User: How does this antibody Fv sit on its target, a Knr4/Smi1-like domain-containing protein from Bacteroides?

Target: MEVIESKWYKKDGANTAFIEDVEKQLNTTLPKQYKSFLLWSNGGEGKLGDNYIYIWAIEDIIAYNHDYGIQKYLQKEYLAFGMDGDIGYIFYLPDNSIYRVDLGDLDMASIKYIAPSFDDFLGKAVYLNFDKLQNVV

Starting design: VH: EVQLVESGAEVKKPGSSVKVSCKASGGTFSKYYISWVRQAPGQGLEWMGRIITRTGKTRYAQKFQGRVTITADESTSTAYMELSSLRSEDTAVYYCARRSSKSDNRGLHYWGQGTTVTVSS VL: QSALTQPASVSGSLGQSVTISCTGTSSDDRAFGRISWYQQHPGKAPNLMIYDDTRASGVSNRFSGSKSGNTASLTISGLQAEDEADYYCSSFLSKEIMVFGGGTKLTVL

A model of the two together, with the target as the first chain:
């Protein structure tokens, strides 16, 4: 969080009621570390190491997931939360792990593992090149 | 192996519209971003917008917002760019371009041959 | 005006090295993404040379890309006559908008 704070273009924190409304609409619980981040900054953007990270405001994630077809072309357990241009960052909600996917090539064979949690994802952004990860499958 | 073939040159009057086609062969059409880039005579490259062919989702450069429409037809593996309310400044070569399906290289690897559009009064 | 600034021209002698710069025009380097480099010969479509620091397939190792702060550089070593062309940098800005630099004409002396 401290490293992120110095390099992050912060938004005002999300309202807890909005987060709960999104959880109700999705019929699921969002990752705890992600909700903690949203309460601090409702999305935002920053360059961490060589990676650009744009995180959507909580009010937008349902519409963006629908518009990009995330659940339609992957599986219902995946949820996108951010992007870097034509790349999407997605949760696997059952275990909170994070993957990267080409938004023009939405296929389970095309996702690439990044991290086991949201905080680890932000930490890895400082020293990994997310464009040079191996495919999961 | 991937090839992008554009429609032929066009001569248009100011105030009219032009629709350029870009037929893709090789690979799976629904796995592509198709971008449109133009170049006026003696000028640089100018990105106009792109479409994600699988979802139909588009993004346009602000300069062209309201005048450009990019579409795709999966049954013919063809993308289209339509530019309306043409002016003499729209005289340019119009390229379609596609990135590789490999996610570790996000550049535009494949380019059409270019379509010359001339707008003259 | 483009968000990426390139010199209008550069020159170098056969066999030497030349560097073409691409600079974000905002003091805020958060929007300065990974840079692609394109070569364009007269009358032809652009050709992708480099994405970030990775050469496109078939591109000579005489071409290399680097970045420091909000400036990216394309370096061409062992200049050959065929390297004489226009060179463009390109990047995604933060909202899925792609931009090109104004282009640099390389003259090989």
């Amino acid at each position: 969080m401290e490293v992120i704070e110095s390099k992050w273009y912060k938004k005002d924190g999300a309202n807890t009621a909005f987060i709960e409304d999104v959880e109700k609409q999705l019929n699921t619980t969002l990752p705890k570390q992600y909700k903690s981040f949203l309460l601090w900054s409702n999305g935002g953007e920053g360059k961490l190491g060589d990676n650009y990270i744009y995180i959507w405001a909580i009010e937008d994630i349902i519409a963006y997931n629908h518009d990009y077809g995330i659940q339609k072309y992957l599986q219902k357990e995946y949820l996108a939360f951010g992007m870097d241009g034509d790349i999407g960052y997605i949760f696997y909600l059952p275990d909170n792990s994070i993957y990267r996917v080409d938004l023009g090539d939405l296929d389970m064979a095309s996702i690439k593992y990044i991290a086991p949690s949201f905080d680890d994802f932000l930490g890895k952004a400082v020293y990994l090149n997310f464009d040079k990860l191996q495919n999961v499958v | 192996e991937v090839q992008l073939v554009e429609s032929g040159a066009e001569v248009k009057k100011p105030g009219s519209s032009v629709k350029v086609s870009c037929k893709a062969s090789g690979g799976t059409f629904s796995k592509y971003y198709i971008s449109w880039v133009r170049q006026a005579p003696g000028q640089g490259l100018e990105w106009m917008g792109r479409i994600i062919t699988r979802t139909g989702k588009t993004r346009y450069a602000q300069k062209f917002q309201g005048r450009v429409t990019i579409t795709a037809d999966e049954s013919t593996s063809t993308a289209y760019m339509e530019l309306s309310s043409l002016r003499s400044e729209d005289t340019a070569v119009y390229y379609c371009a596609r990135r590789s399906s490999k996610s570790d290289n996000r550049g535009l690897h494949y380019w059409g041959q270019g379509t010359t559009v001339t707008v003259s009064s | 005006q483009s968000a990426l600034t390139q010199p209008a021209s550069v020159s170098g002698s056969l066999g030497q090295s030349v560097t073409i710069s691409c600079t974000g025009t905002s003091s805020d380097d958060r929007a300065f993404g990974r840079i692609s480099w394109y070569q364009q010969h007269p009358g032809k479509a652009p050709n992708l040379m480099i994405y970030d620091d990775t050469r496109a397939s078939g591109v000579s190792n005489r071409f290399s890309g680097s970045k420091s702060g909000n400036t990216a550089s394309l370096t061409i070593s062992g200049l050959q006559a065929e390297d004489e062309a226009d060179y463009y940098c390109s990047s995604f800005l933060s909202k899925e908008i792609m931009v090109f630099g104004g282009g640099t004409k390389l003259t090989v002396l």

Advisor: All structures here are predicted, and the binding outcomes are computed from them rather than measured. Numbering is sequential along each chain; binder residues are marked heavy or light, and unmarked ones are the target's.

The Fv sets basic side chains against an acidic surface. Heavy R99 pairs with D86 and D102, heavy R106 with D84, D86 and D131, and light R34 with D131. Heavy I52 rests against the less polar Y68 and L103. This design is the reference until a mutant improves on it.

User: What does heavy K31R + light R34S do?

Advisor: Heavy K31 forms salt bridges with D105 and D107, while light R34 supplements its D131 pairing with hydrogen bonds to N51, N129 and the D50 backbone. Predicted affinity decreases sharply, and no reliable pose emerges. Since the heavy mutation preserves charge, losing the light arginine is the likelier cause.

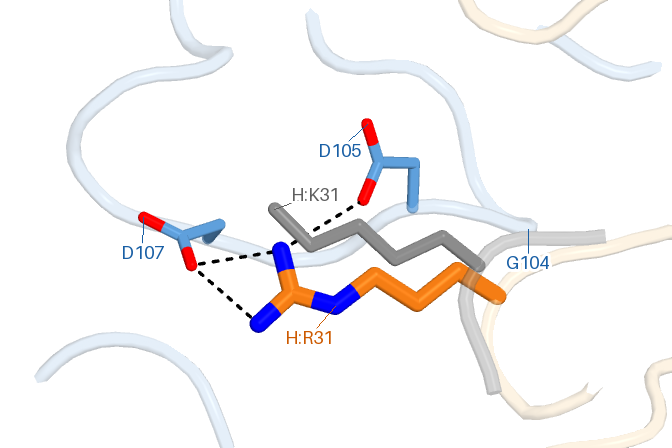
Heavy K31R is shown by D105 and D107, with the old side chain gray, the new one orange and target residues blue. Each close-up shows one of several predicted models, with close polar atoms joined by dashes; some don't hold up in repeat predictions, and the text doesn't count them.

User: And heavy Y32F + heavy R54L + light R34Y?

Advisor: Heavy Y32 grazes G104, heavy R54 touches Y73 and bonds to the L106 backbone, and light R34 holds its polar network. The predicted effect is strongly negative. The phenylalanine still grazes G104, the leucine keeps only Y73, and the tyrosine lies against D131 without a salt bridge. Lost polar contacts probably contribute.

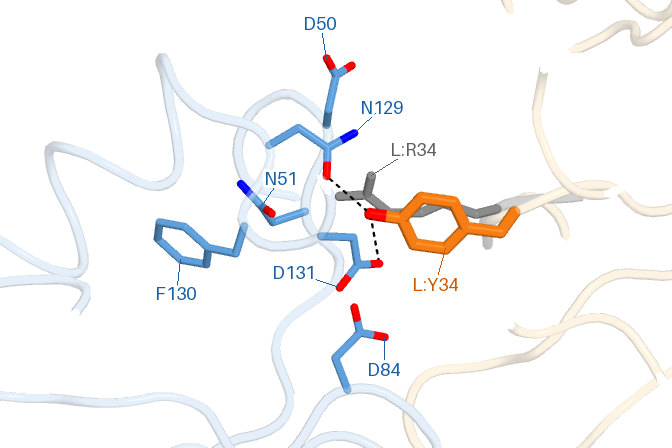
Light R34Y is shown with D50, N51, N129 and D131.

User: What about heavy R106Y + light F32Y?

Advisor: Heavy R106 engages three aspartates and I87, whereas light F32 only brushes K47. The pair is predicted to be severely damaging, leaving no dependable pose. Removing a positive charge from that acidic cluster is the plausible reason.

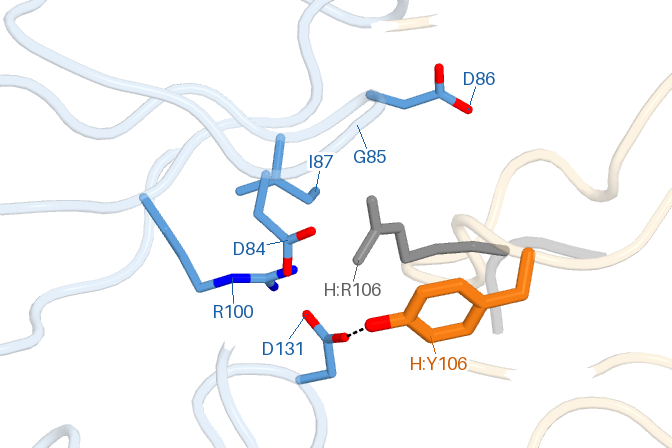
Heavy R106Y is shown with D84, D86, I87 and D131.

User: How does heavy D104A + light R30K + light D52F fare?

Advisor: Heavy D104 skims K112 and D131, light R30 rests on Y9, and light D52 skims N129. Predicted affinity decreases. The alanine grazes D131, the lysine pairs with E45 and touches Y52, and the phenylalanine meets D50. These contacts do not explain the decline.

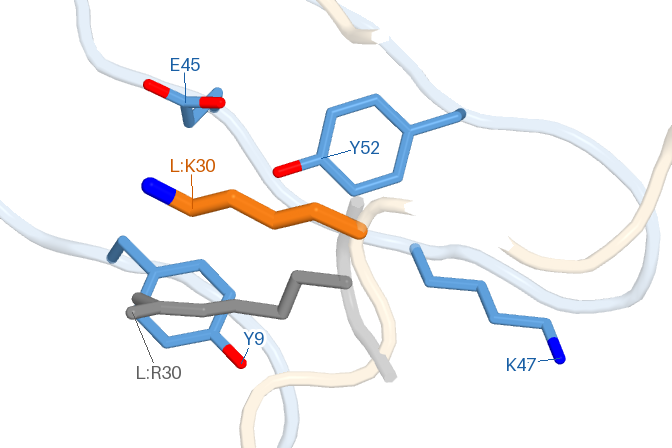
Light R30K is shown with Y9, E45 and Y52.

User: And heavy Y33A + heavy R99E + light S94D?

Advisor: Heavy Y33 bonds to the D86 and G104 backbones, heavy R99 bridges D86 and D102, and light S94 bonds to E45. The predicted effect is negative and large, with no trustworthy pose. Two new carboxylates face acidic partners, so repulsion is likely.

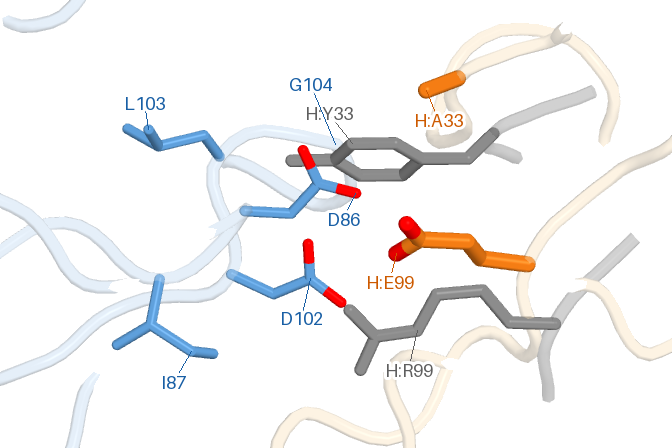
Heavy Y33A and heavy R99E are shown with D86, D102 and G104.

User: What happens with heavy T28I + heavy T55N + light R34Y?

Advisor: Heavy T28 has no lasting contact, heavy T55 brushes D67, Y68 and Y73, and light R34 pairs with D131. This mutant is predicted to be damaging. The heavy replacements engage little or nothing, and the tyrosine hydrogen-bonds to D131. That neutral bond may be a poor substitute for a salt bridge, though bridges to D67 and D86 also disappear elsewhere.

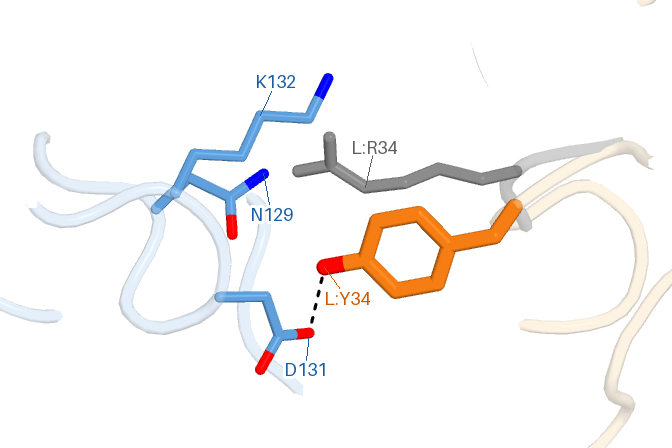
Light R34Y is shown with N129, D131 and K132, the old binder overlaid on the new pose.

User: What about heavy R54L + heavy S101A + light G33Y?

Advisor: Heavy R54 contacts Y73 and L106, heavy S101 grazes D102 and D105, and light G33 makes no stable contact. Predicted affinity increases, making this the reference. The leucine nestles against Y73 and L106, and the alanine changes little. The tyrosine lies against N51, Y52 and D84, bonding to D84 and the Y52 backbone. Filling unused space and matching a nonpolar patch could both help, but neither is isolated.

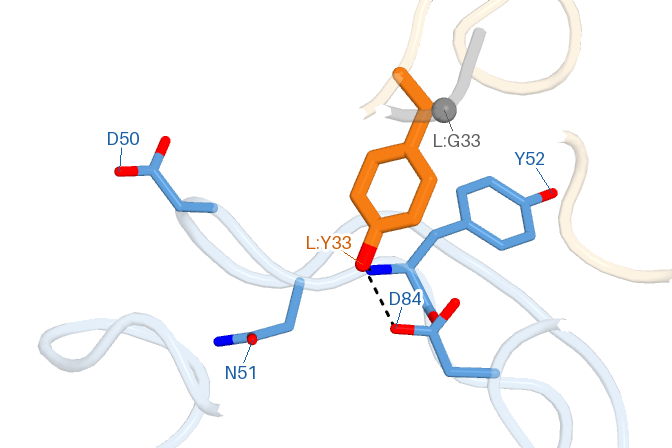
Light G33Y is shown with N51, Y52 and D84.

User: From there, what does heavy K31E + heavy K57V do?

Advisor: Heavy K31 pairs with D105 and D107, and heavy K57 with D67. The predicted effect is positive, and both mutations join the reference. The glutamate merely grazes G104, while the valine rests on Y68. Heavy R59 gains a bond to Y68, and heavy A101 and heavy K102 settle against G104 and D105. This closer fit may outweigh the lost salt bridges.

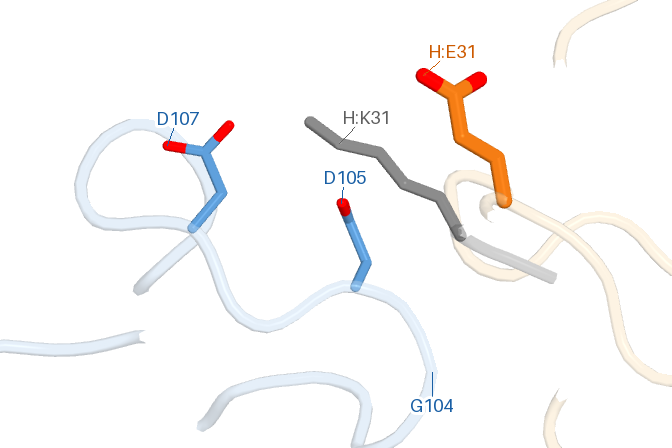
Heavy K31E is shown with G104, D105 and D107.

User: And heavy D104P + light D29V + light R34Y?

Advisor: In this reference, heavy D104 pairs with R100 and K112, light D29 bonds to Y9, and light R34 bridges D84 and D131. Predicted affinity decreases steeply. The proline loses contact, the valine scarcely reaches Y9, and the tyrosine hydrogen-bonds to both aspartates. Lost charge pairing probably matters, and proline may also distort its loop.

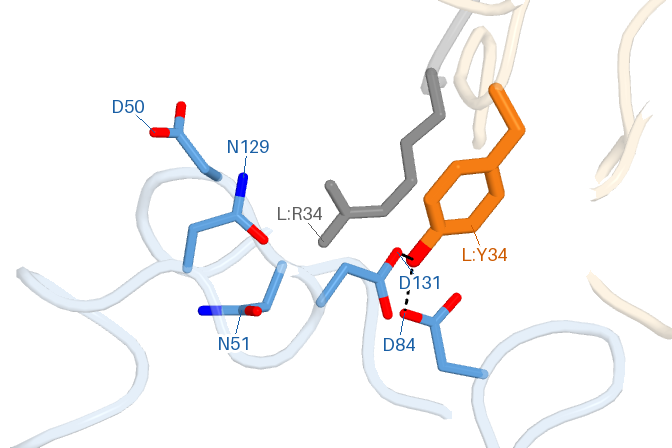
Light R34Y is shown with N51, D84 and D131.

User: What if heavy A101S restores the serine?

Advisor: Heavy A101 lies against G104 and D105. The reversal is predicted to be tolerated, with little change, so the reference keeps alanine. Serine retains both contacts and bonds to the G104 backbone, suggesting that either small residue fits.

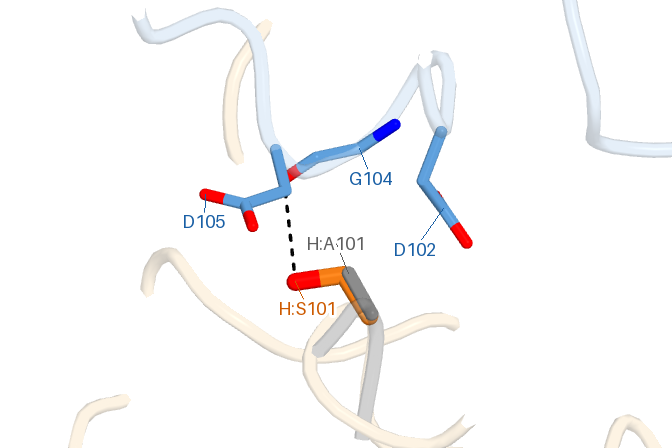
Heavy A101S is shown with G104 and D105.

User: How about heavy Y33N + heavy D104E?

Advisor: Heavy Y33 touches and bonds to D86, D102 and G104; heavy D104 pairs with R100 and K112. The predicted effect is roughly neutral, and the reference stands. Asparagine bonds to D86 and glutamate keeps the K112 bridge, while new contacts elsewhere with Y68 and K47 may offset the losses.

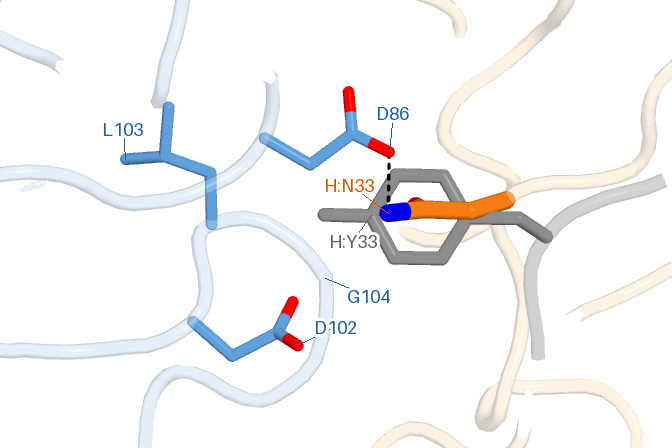
Heavy Y33N is shown with D86, D102 and G104.

User: And heavy S30N?

Advisor: Heavy S30 only brushes G104. Predicted affinity holds about level, leaving the reference unchanged. Asparagine makes the same faint contact, so the position seems peripheral.

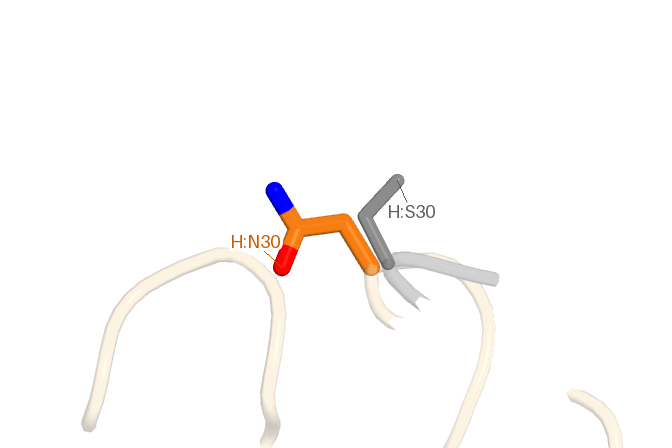
Heavy S30N is shown with no target residue near enough to draw.

User: What does heavy Y33V do?

Advisor: Heavy Y33 spans D86, D102 and G104. Valine is predicted to be tolerated but brings no clear gain and is not kept. It hardly reaches D86 or G104, while heavy R50 meets D86 and heavy T55 meets Y68. Neighbours apparently compensate for the missing ring.

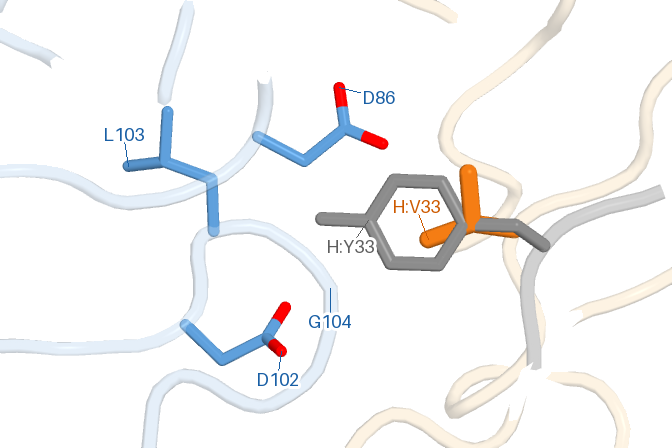
Heavy Y33V is shown with D86, D102 and G104.

User: What about heavy T55N alone?

Advisor: Heavy T55 skims Y68 and Y73. The mutation is predicted to be advantageous and enters the reference. Asparagine rests on Y68 and bonds to the Y68 and L103 backbones, while the heavy L54 backbone gains a bond to Y73. The amide probably reaches groups that threonine cannot. These bonds are absent from the earlier mutant carrying it, so context seems important.

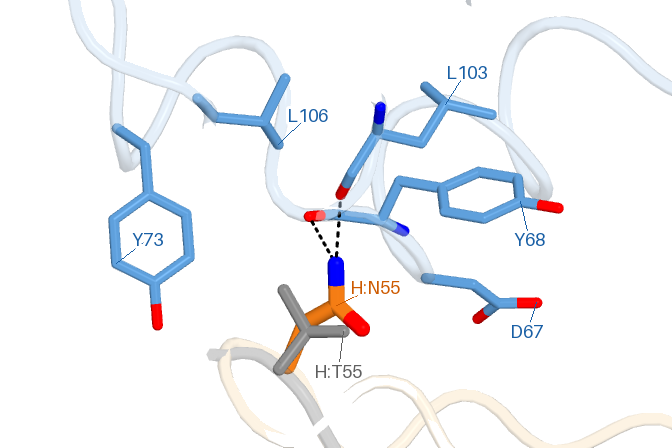
Heavy T55N is shown with Y68, Y73 and L103.

User: And heavy E31K + heavy K102G?

Advisor: Heavy E31 has no persistent contact, and heavy K102 pairs with D105. Predicted affinity stays about the same, so neither mutation is kept. The restored lysine takes over D105, and the glycine backbone bonds to D102. One salt bridge seemingly replaces another.

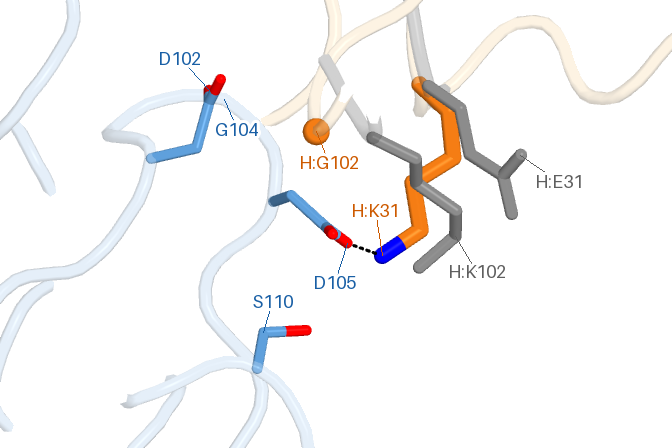
Heavy E31K and heavy K102G are shown with D102 and D105.

User: Which design is best overall?

Advisor: It carries heavy K31E + heavy R54L + heavy T55N + heavy K57V + heavy S101A + light G33Y. Its interface is confidently modelled, and predicted affinity increases greatly over the start.

Final design: VH: EVQLVESGAEVKKPGSSVKVSCKASGGTFSEYYISWVRQAPGQGLEWMGRIITLNGVTRYAQKFQGRVTITADESTSTAYMELSSLRSEDTAVYYCARRSAKSDNRGLHYWGQGTTVTVSS VL: QSALTQPASVSGSLGQSVTISCTGTSSDDRAFYRISWYQQHPGKAPNLMIYDDTRASGVSNRFSGSKSGNTASLTISGLQAEDEADYYCSSFLSKEIMVFGGGTKLTVL

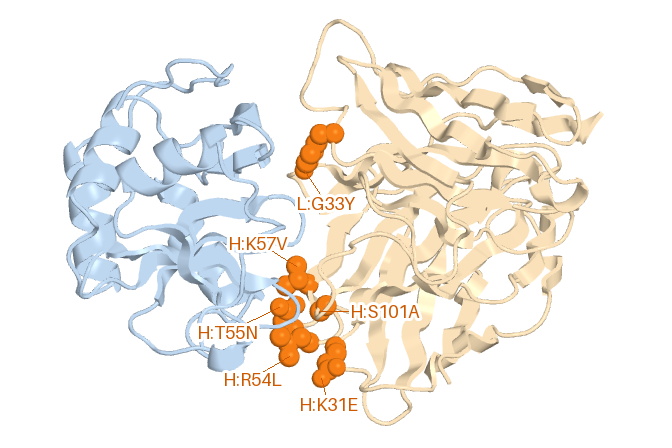
The final complex is shown with the target pale blue, the binder pale orange and the changed side chains as orange spheres.

User: What does this target want from a binder?

Advisor: The predictions favor a positive centre, with arginines at heavy 99, heavy 106 and light 34 facing D84, D86, D102 and D131. Around it they favor nonpolar side chains at heavy 54 and heavy 57 against Y73, L106 and Y68, a backbone-bonding asparagine at heavy 55, and a tyrosine at light 33 reaching Y52 and D84. Only the asparagine's benefit is isolated.

Heavy positions 30, 33 and 101 accept some variety, and outlying salt bridges appear exchangeable. The thing to avoid is neutralizing or reversing the central arginines: every mutant that does so loses predicted affinity, although each also carries other mutations.